# Nanobody design against a cyanobacterial HicB family antitoxin

Target, a type II toxin-antitoxin system HicB family antitoxin from Cyanophyceae (possibly one domain of it): MLNYKGYTGQLNIDIEAGLIFGRVLGIRDVVTFKGDTVVEAKQAFQDSVDDYLEFCQELGQEPD

Starting nanobody (VHH, 124 residues): QVQLQESGGGLEQAGDSLRLSCAASGLTSSNYAMGWFRQAPGKEREFVAYIDGSDGSTYYTNSVKGRFTISRDNAKNTVYLQMNSLKPEDTAVYYCARALGNSGDRSEEYYHYWGQGTQVTVSS

Backbone model:
């Protein structure tokens, strides 16, 4: 489980594909990310949370 | 403010080629997934293609495989859909879409920014 700015990211490992993929939990929007390494997946998670917050601000919506 | 603008639509003959462009503005990151969807008159909007973020993996609906190619030019913040061997059933409004993450999907729920659409009409 990853944490960033109060959001939790769930990771899953696809050993055969050599990929780490994940989803931001606890929000109504579907936001998913992936990386070849844990470091890359963590960065993609953080970028996704930042994008989600900007998206909410642009729409005038309260983030979950 | 993120905005997506499709262009390149028009009237074509069956067998022709056409390239759609989707220019993104207001973006500072290039590590997001992008997709193309289309909606024919009287039908639900359907998935056409998507391209994942930094790894550039591409995925297509079966009816366009081998004919359509999605690509991205990160320097121009633009995603393209090259449509070859057009058929009348390709007639639709084509929408580009952007995810909040770097992983896309065939389902519309994975995309949060949408363009206004560009009309493609293919006559026999």

The site on the target spanned a helical face (including D47, S48, D51, Y52, E54, F55 and E58), a strand (V31, T32, F33 and K34) and the adjoining loop residues D29 and V30. The nanobody's CDR3 lay across all three, while CDR2 met K34 and the N-terminus reached E58. Residues are numbered sequentially along each chain, without an antibody numbering scheme.

All structures and binding effects described here were computed, and none was measured. Each design was made from, and compared with, the best one so far, called the working design. Mutations always refer to the nanobody.

## 1. D52T/L100F

D52T/L100F was predicted to diminish binding. In CDR2, D52 had formed a salt bridge with target K34, and in CDR3, L100 had nestled against target V31, D51, Y52 and F55. Threonine lacks the charge and phenylalanine needs more room, so either could have been responsible. The variant could not be placed reliably on the target.

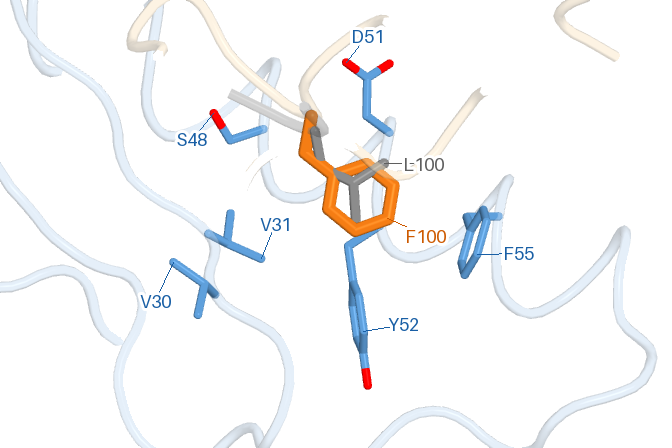
L100F beside target V31, D51, Y52 and F55, with the old side chain gray, the new one orange and target residues blue. The close-ups each come from a single predicted structure, whose polar contacts are dashed; only those that persist from model to model count as bonds in the text.

## 2. Y110L/Y113S

Y110L/Y113S underperformed in silico. Both mutations removed CDR3 tyrosines: Y110 had covered target V30 and T32, while Y113 had leaned on target F55 and hydrogen-bonded to E58. Lost contact surface was a plausible cause, but the modelled complex was too uncertain to show it.

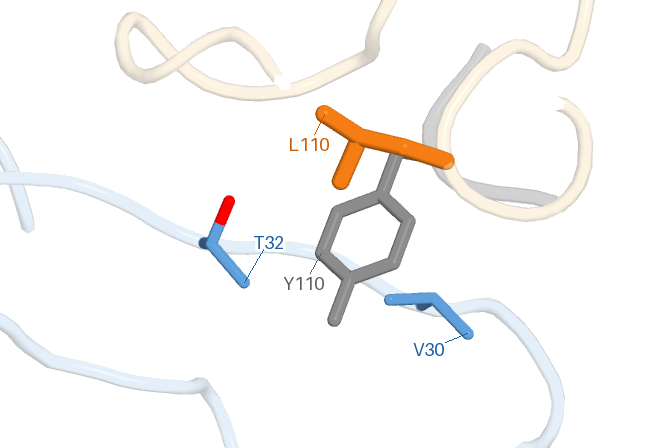
Y110L with target V30 and T32.

## 3. R98Q/S103Y

The CDR3 pair R98Q/S103Y ranked worse. R98 had made a salt bridge with target D51, which neutral glutamine cannot reproduce. S103 had sat against target T32, F33 and K34, with a backbone hydrogen bond to T32. No trustworthy binding geometry emerged, and the lost charge could not be separated from the added bulk.

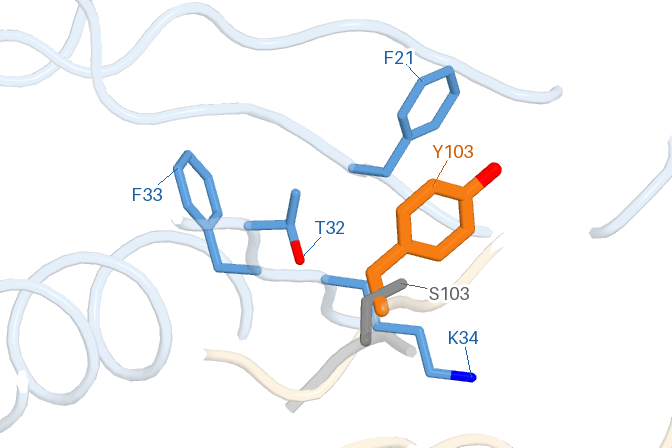
S103Y with target F21, T32, F33 and K34.

## 4. Y32R/L100H

Y32R/L100H was predicted to boost binding and became the working design. In CDR1, Y32 had made no consistent contact, whereas R32 lay against target D47 and D51, hydrogen-bonding to the D47 backbone and forming a salt bridge with D51. H100 kept the leucine's contacts and added a hydrogen bond to D51. The nanobody's Y113 also switched its hydrogen bond from target E58 to D51. Both new side chains offered polar partners to the same carboxylate, which probably helped, although neither was tested alone.

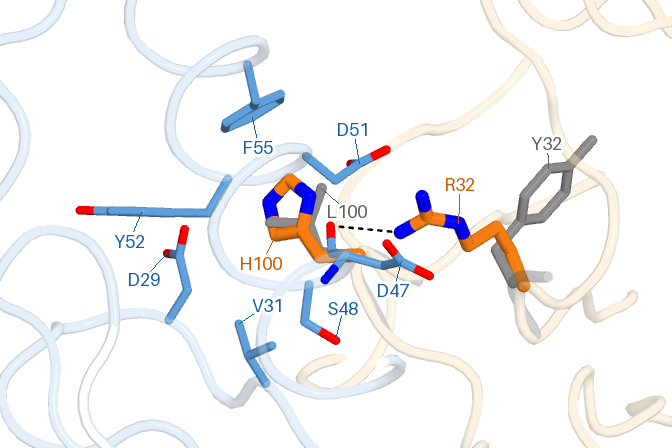
Y32R and L100H among target V31, D47, D51, Y52 and F55.

## 5. R98H

R98H alone ranked far worse. The salt bridge from this CDR3 position to target D51 disappeared, and the histidine found no lasting partner. The nanobody's Y113 settled against D51 without making up the loss. Histidine is shorter than arginine and mostly uncharged, so the position appeared to need reach, positive charge or both.

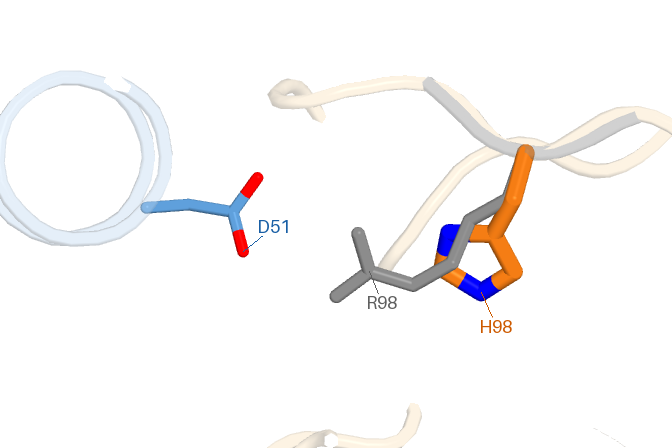
R98H with target D51.

## 6. D52R/E109D

D52R/E109D underperformed badly in silico. The first mutation put a positive charge where D52 had paired with target K34, and the second shortened a CDR3 side chain that had rested on target V30. Repulsion from the lysine was the likelier explanation, but the variant's placement was too doubtful to confirm this.

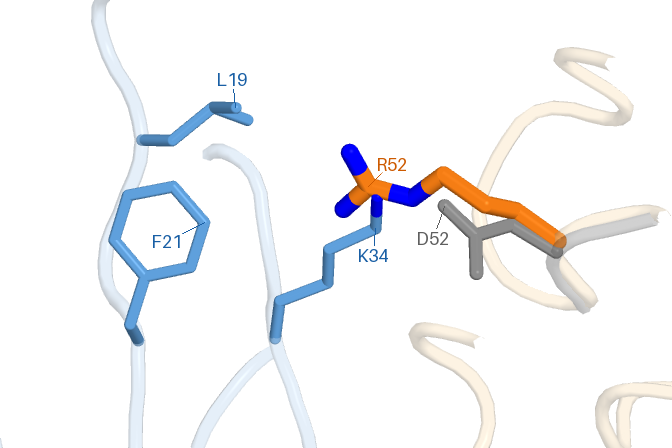
D52R, laid onto the earlier design's pose, near target L19, F21 and K34.

## 7. Y113R

Y113R left predicted binding about the same and was not kept. The arginine stayed against target F55 and traded the tyrosine's hydrogen bond to D51 for a salt bridge with E58. Meanwhile, the nanobody's R32 lost its salt bridge with target D51. The gains and losses may simply have cancelled.

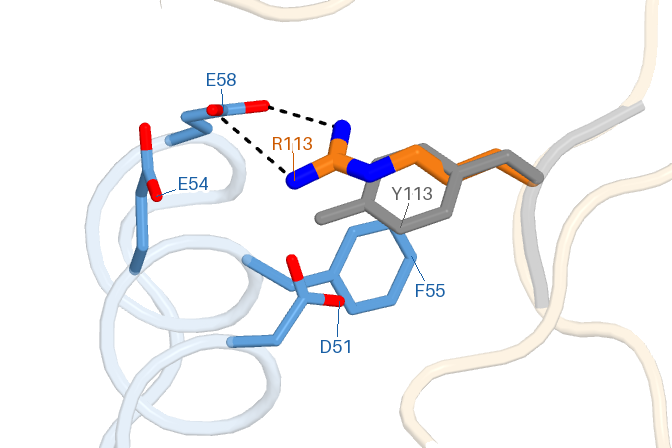
Y113R with target D51, E54, F55 and E58.

## 8. S103K/Y110S

S103K/Y110S ranked level with the working design, which stayed in place. K103 preserved the serine's strand contacts, including the backbone hydrogen bond to target T32, and reached F21 as well. S110 only grazed target V30, where the tyrosine had covered V30 and T32. The nanobody also lost hydrogen bonds from V2 to target E58 and from Y113 to target D51, along with the contact between its S54 and target K34. The contacts did not clearly explain why so many losses were tolerated.

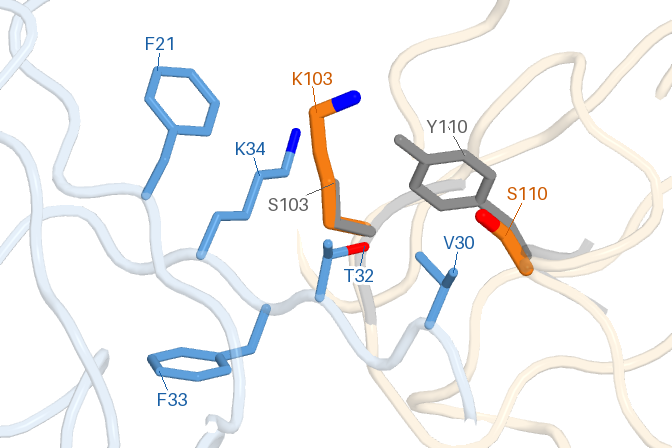
S103K and Y110S with target F21, V30, T32, F33 and K34.

## 9. L27R

L27R outperformed the working design in silico and replaced it. This CDR1 leucine had only brushed target D51 and E54. The arginine lay along E54 and formed salt bridges with D51, E54 and E58, while the backbone hydrogen bond from nanobody V2 to target E58 was lost. These acidic residues line one side of the helix, and a long, positive side chain apparently suited them much as expected from their charge.

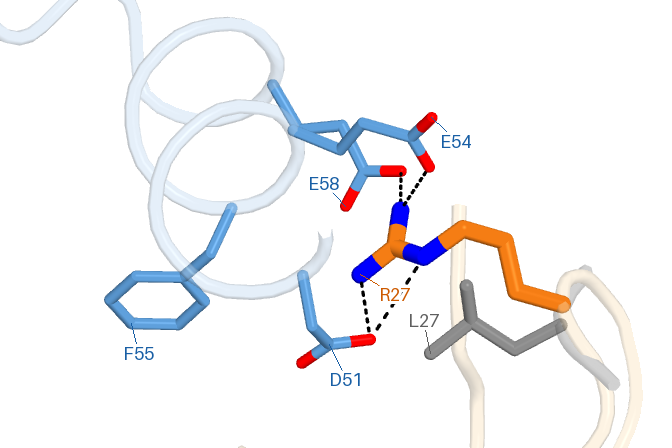
L27R with target D51, E54, F55 and E58.

## 10. S54D/H100P

S54D/H100P was predicted to diminish binding sharply, and no dependable complex was obtained. In CDR2, S54 had touched target K34. H100 had sat among target V31, D51, Y52 and F55. Proline cannot supply the histidine's hydrogen bond to D51 and constrains the backbone, making it the more likely culprit, though this remained an inference.

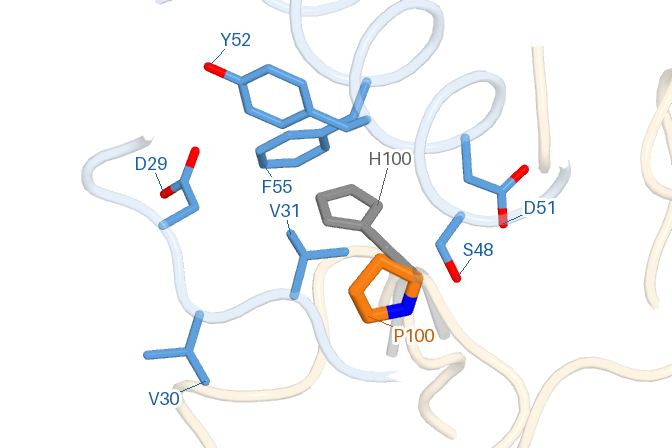
H100P with target V31, S48, D51, Y52 and F55.

## 11. S54D/Y113D

S54D/Y113D ranked worse. The nanobody's D54 still touched target K34, and its neighbor D55 gained a salt bridge to that lysine. D113 remained against target F55 but lost the tyrosine's hydrogen bond to D51. The nanobody's R27 moved against target D51 and F55, giving up its salt bridge with E54. Since arginine had been tolerated at position 113, the trouble may have been a short, negative side chain beside an acidic helix.

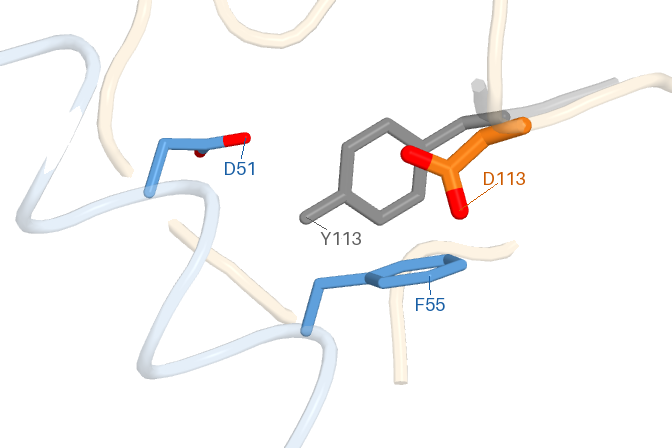
Y113D with target D51 and F55.

## 12. G101Q/S103Q

In silico, G101Q/S103Q underperformed by a wide margin. In CDR3, G101 had made only glancing contact with target T32 and S48, whereas Q101 pressed against T32. Q103 kept only the contact with target K34, losing the backbone hydrogen bond to T32. H100 gained a backbone hydrogen bond to target S48, but both H100 and Y113 lost their bonds to target D51, and R27 lost its salt bridge to target E58. Lysine had fitted at 103, so crowding at 101 may have displaced the loop.

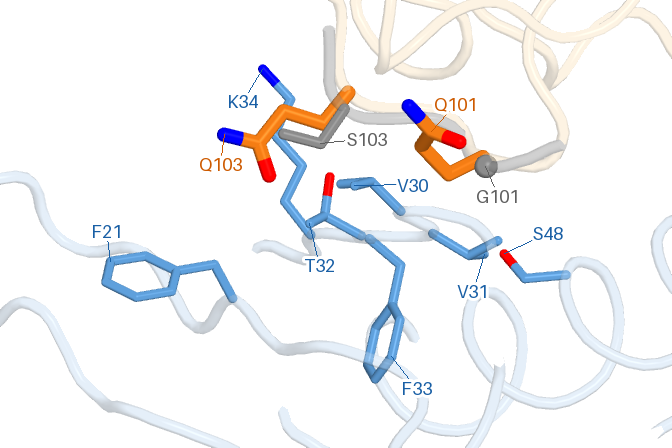
G101Q and S103Q with target V31, T32, F33, K34 and S48.

## 13. E109L

E109L made no appreciable difference to the ranking and was not carried forward. The glutamate had rested against target V30, which the leucine only skimmed. A hydrophobic side chain brought no closer fit to the valine, and this CDR3 contact seemed to contribute little.

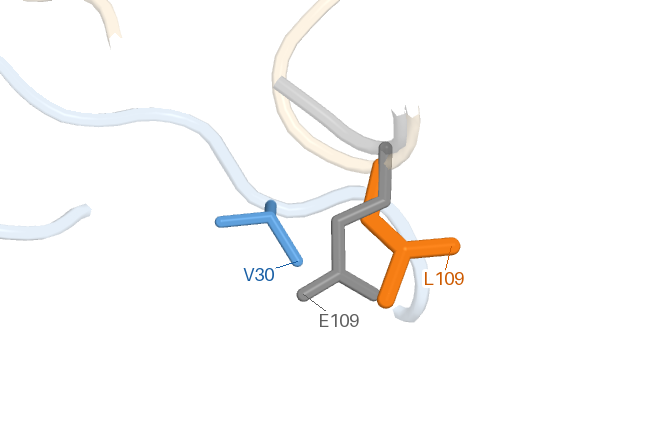
E109L with target V30.

## 14. H100F/N102S

H100F/N102S ranked far worse, with an unresolved position on the target. Phenylalanine removed the group through which H100 had hydrogen-bonded to target D51. Serine shortened N102, which had lain against target F33 and hydrogen-bonded to the K34 backbone. Phenylalanine at 100 had also featured in design 1, but each time a second mutation could have been responsible.

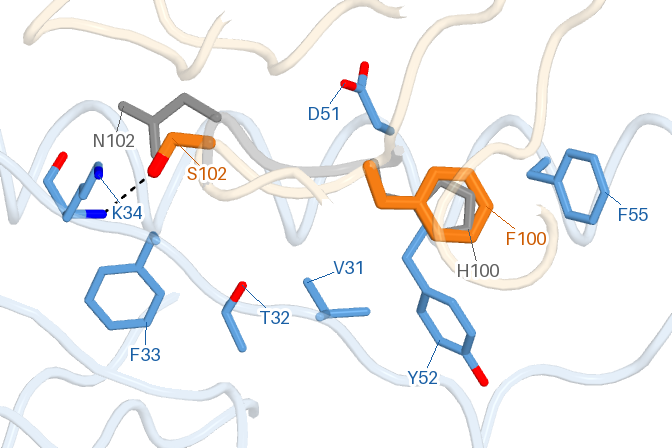
H100F and N102S with target V31, F33, K34, D51, Y52 and F55.

## 15. D52E/S54N

D52E/S54N was predicted to boost binding and was adopted as the working design. In CDR2, E52 retained the salt bridge to target K34, though not the aspartate's close packing, and N54 touched K34 as the serine had. The longer side chains may have met the lysine more comfortably, but the contacts showed no clear reason for the gain or which mutation supplied it.

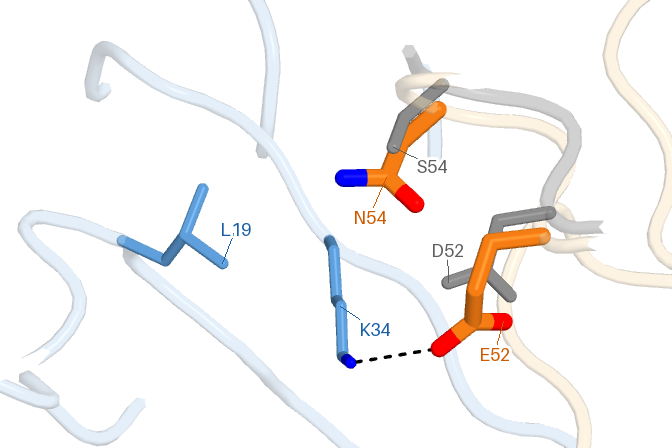
D52E and S54N with target L19 and K34.

## 16. G101L

G101L underperformed heavily in silico. The glycine had lain just within reach of target V31, T32 and S48, and the leucine variant could not be positioned with any certainty. Together with design 12, this suggested that CDR3 had little room for a side chain here, or needed glycine's backbone flexibility.

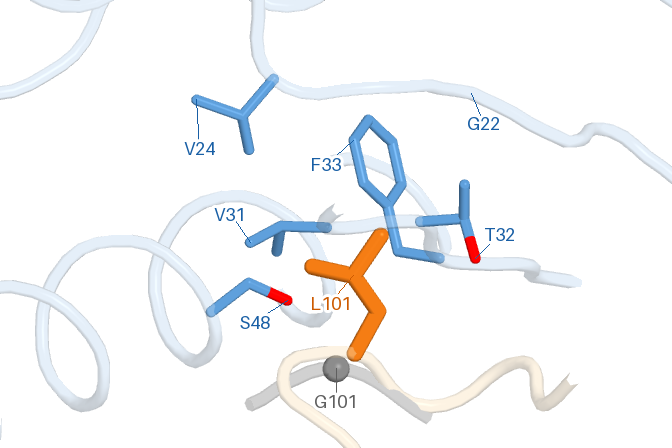
G101L, laid onto the earlier design's pose, among target V24, V31, T32, F33 and S48.

## The final design

Design 15 was the best overall, carrying L27R/Y32R/D52E/S54N/L100H. It ranked far better than the starting nanobody, and its interface was predicted with confidence.

Final sequence: QVQLQESGGGLEQAGDSLRLSCAASGRTSSNRAMGWFRQAPGKEREFVAYIEGNDGSTYYTNSVKGRFTISRDNAKNTVYLQMNSLKPEDTAVYYCARAHGNSGDRSEEYYHYWGQGTQVTVSS

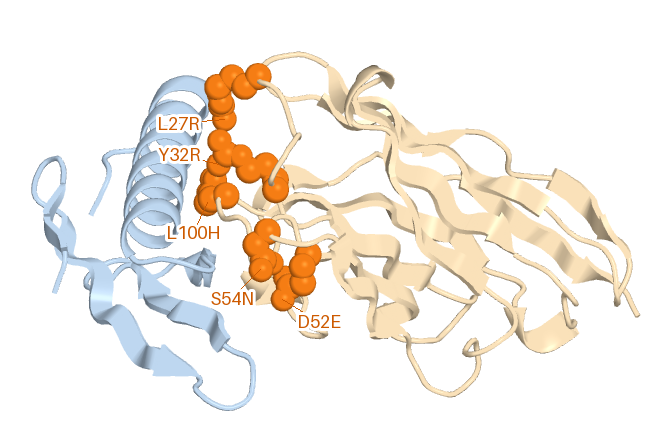
The whole final complex, with the target pale blue, the nanobody pale orange and side chains that differ from the start as orange spheres.

## What the predictions favored

The predictions favored positive charge and hydrogen-bond donors facing the target's acidic helix, especially D51. On the nanobody, arginine at 27 and 98 had direct support from single mutations, while R32 and H100 were supported as a pair. Position 113 accepted tyrosine or arginine against target F55.

Along the target's strand, the favored arrangement was glycine at nanobody position 101, with N102 and S103 hydrogen-bonding to target K34 and T32. H112 bonded to the target's V30 backbone but was never varied. Target K34 was best matched by an acidic residue at nanobody position 52, with E52/N54 the preferred pair. Positions 109 and 110 appeared more forgiving.

The clearest things to avoid were replacing R98 and adding bulk at 101. Designs with phenylalanine or proline at 100, serine or aspartate at 113, or a non-acidic residue at 52 also ranked worse, although each of those mutations was tested only alongside another.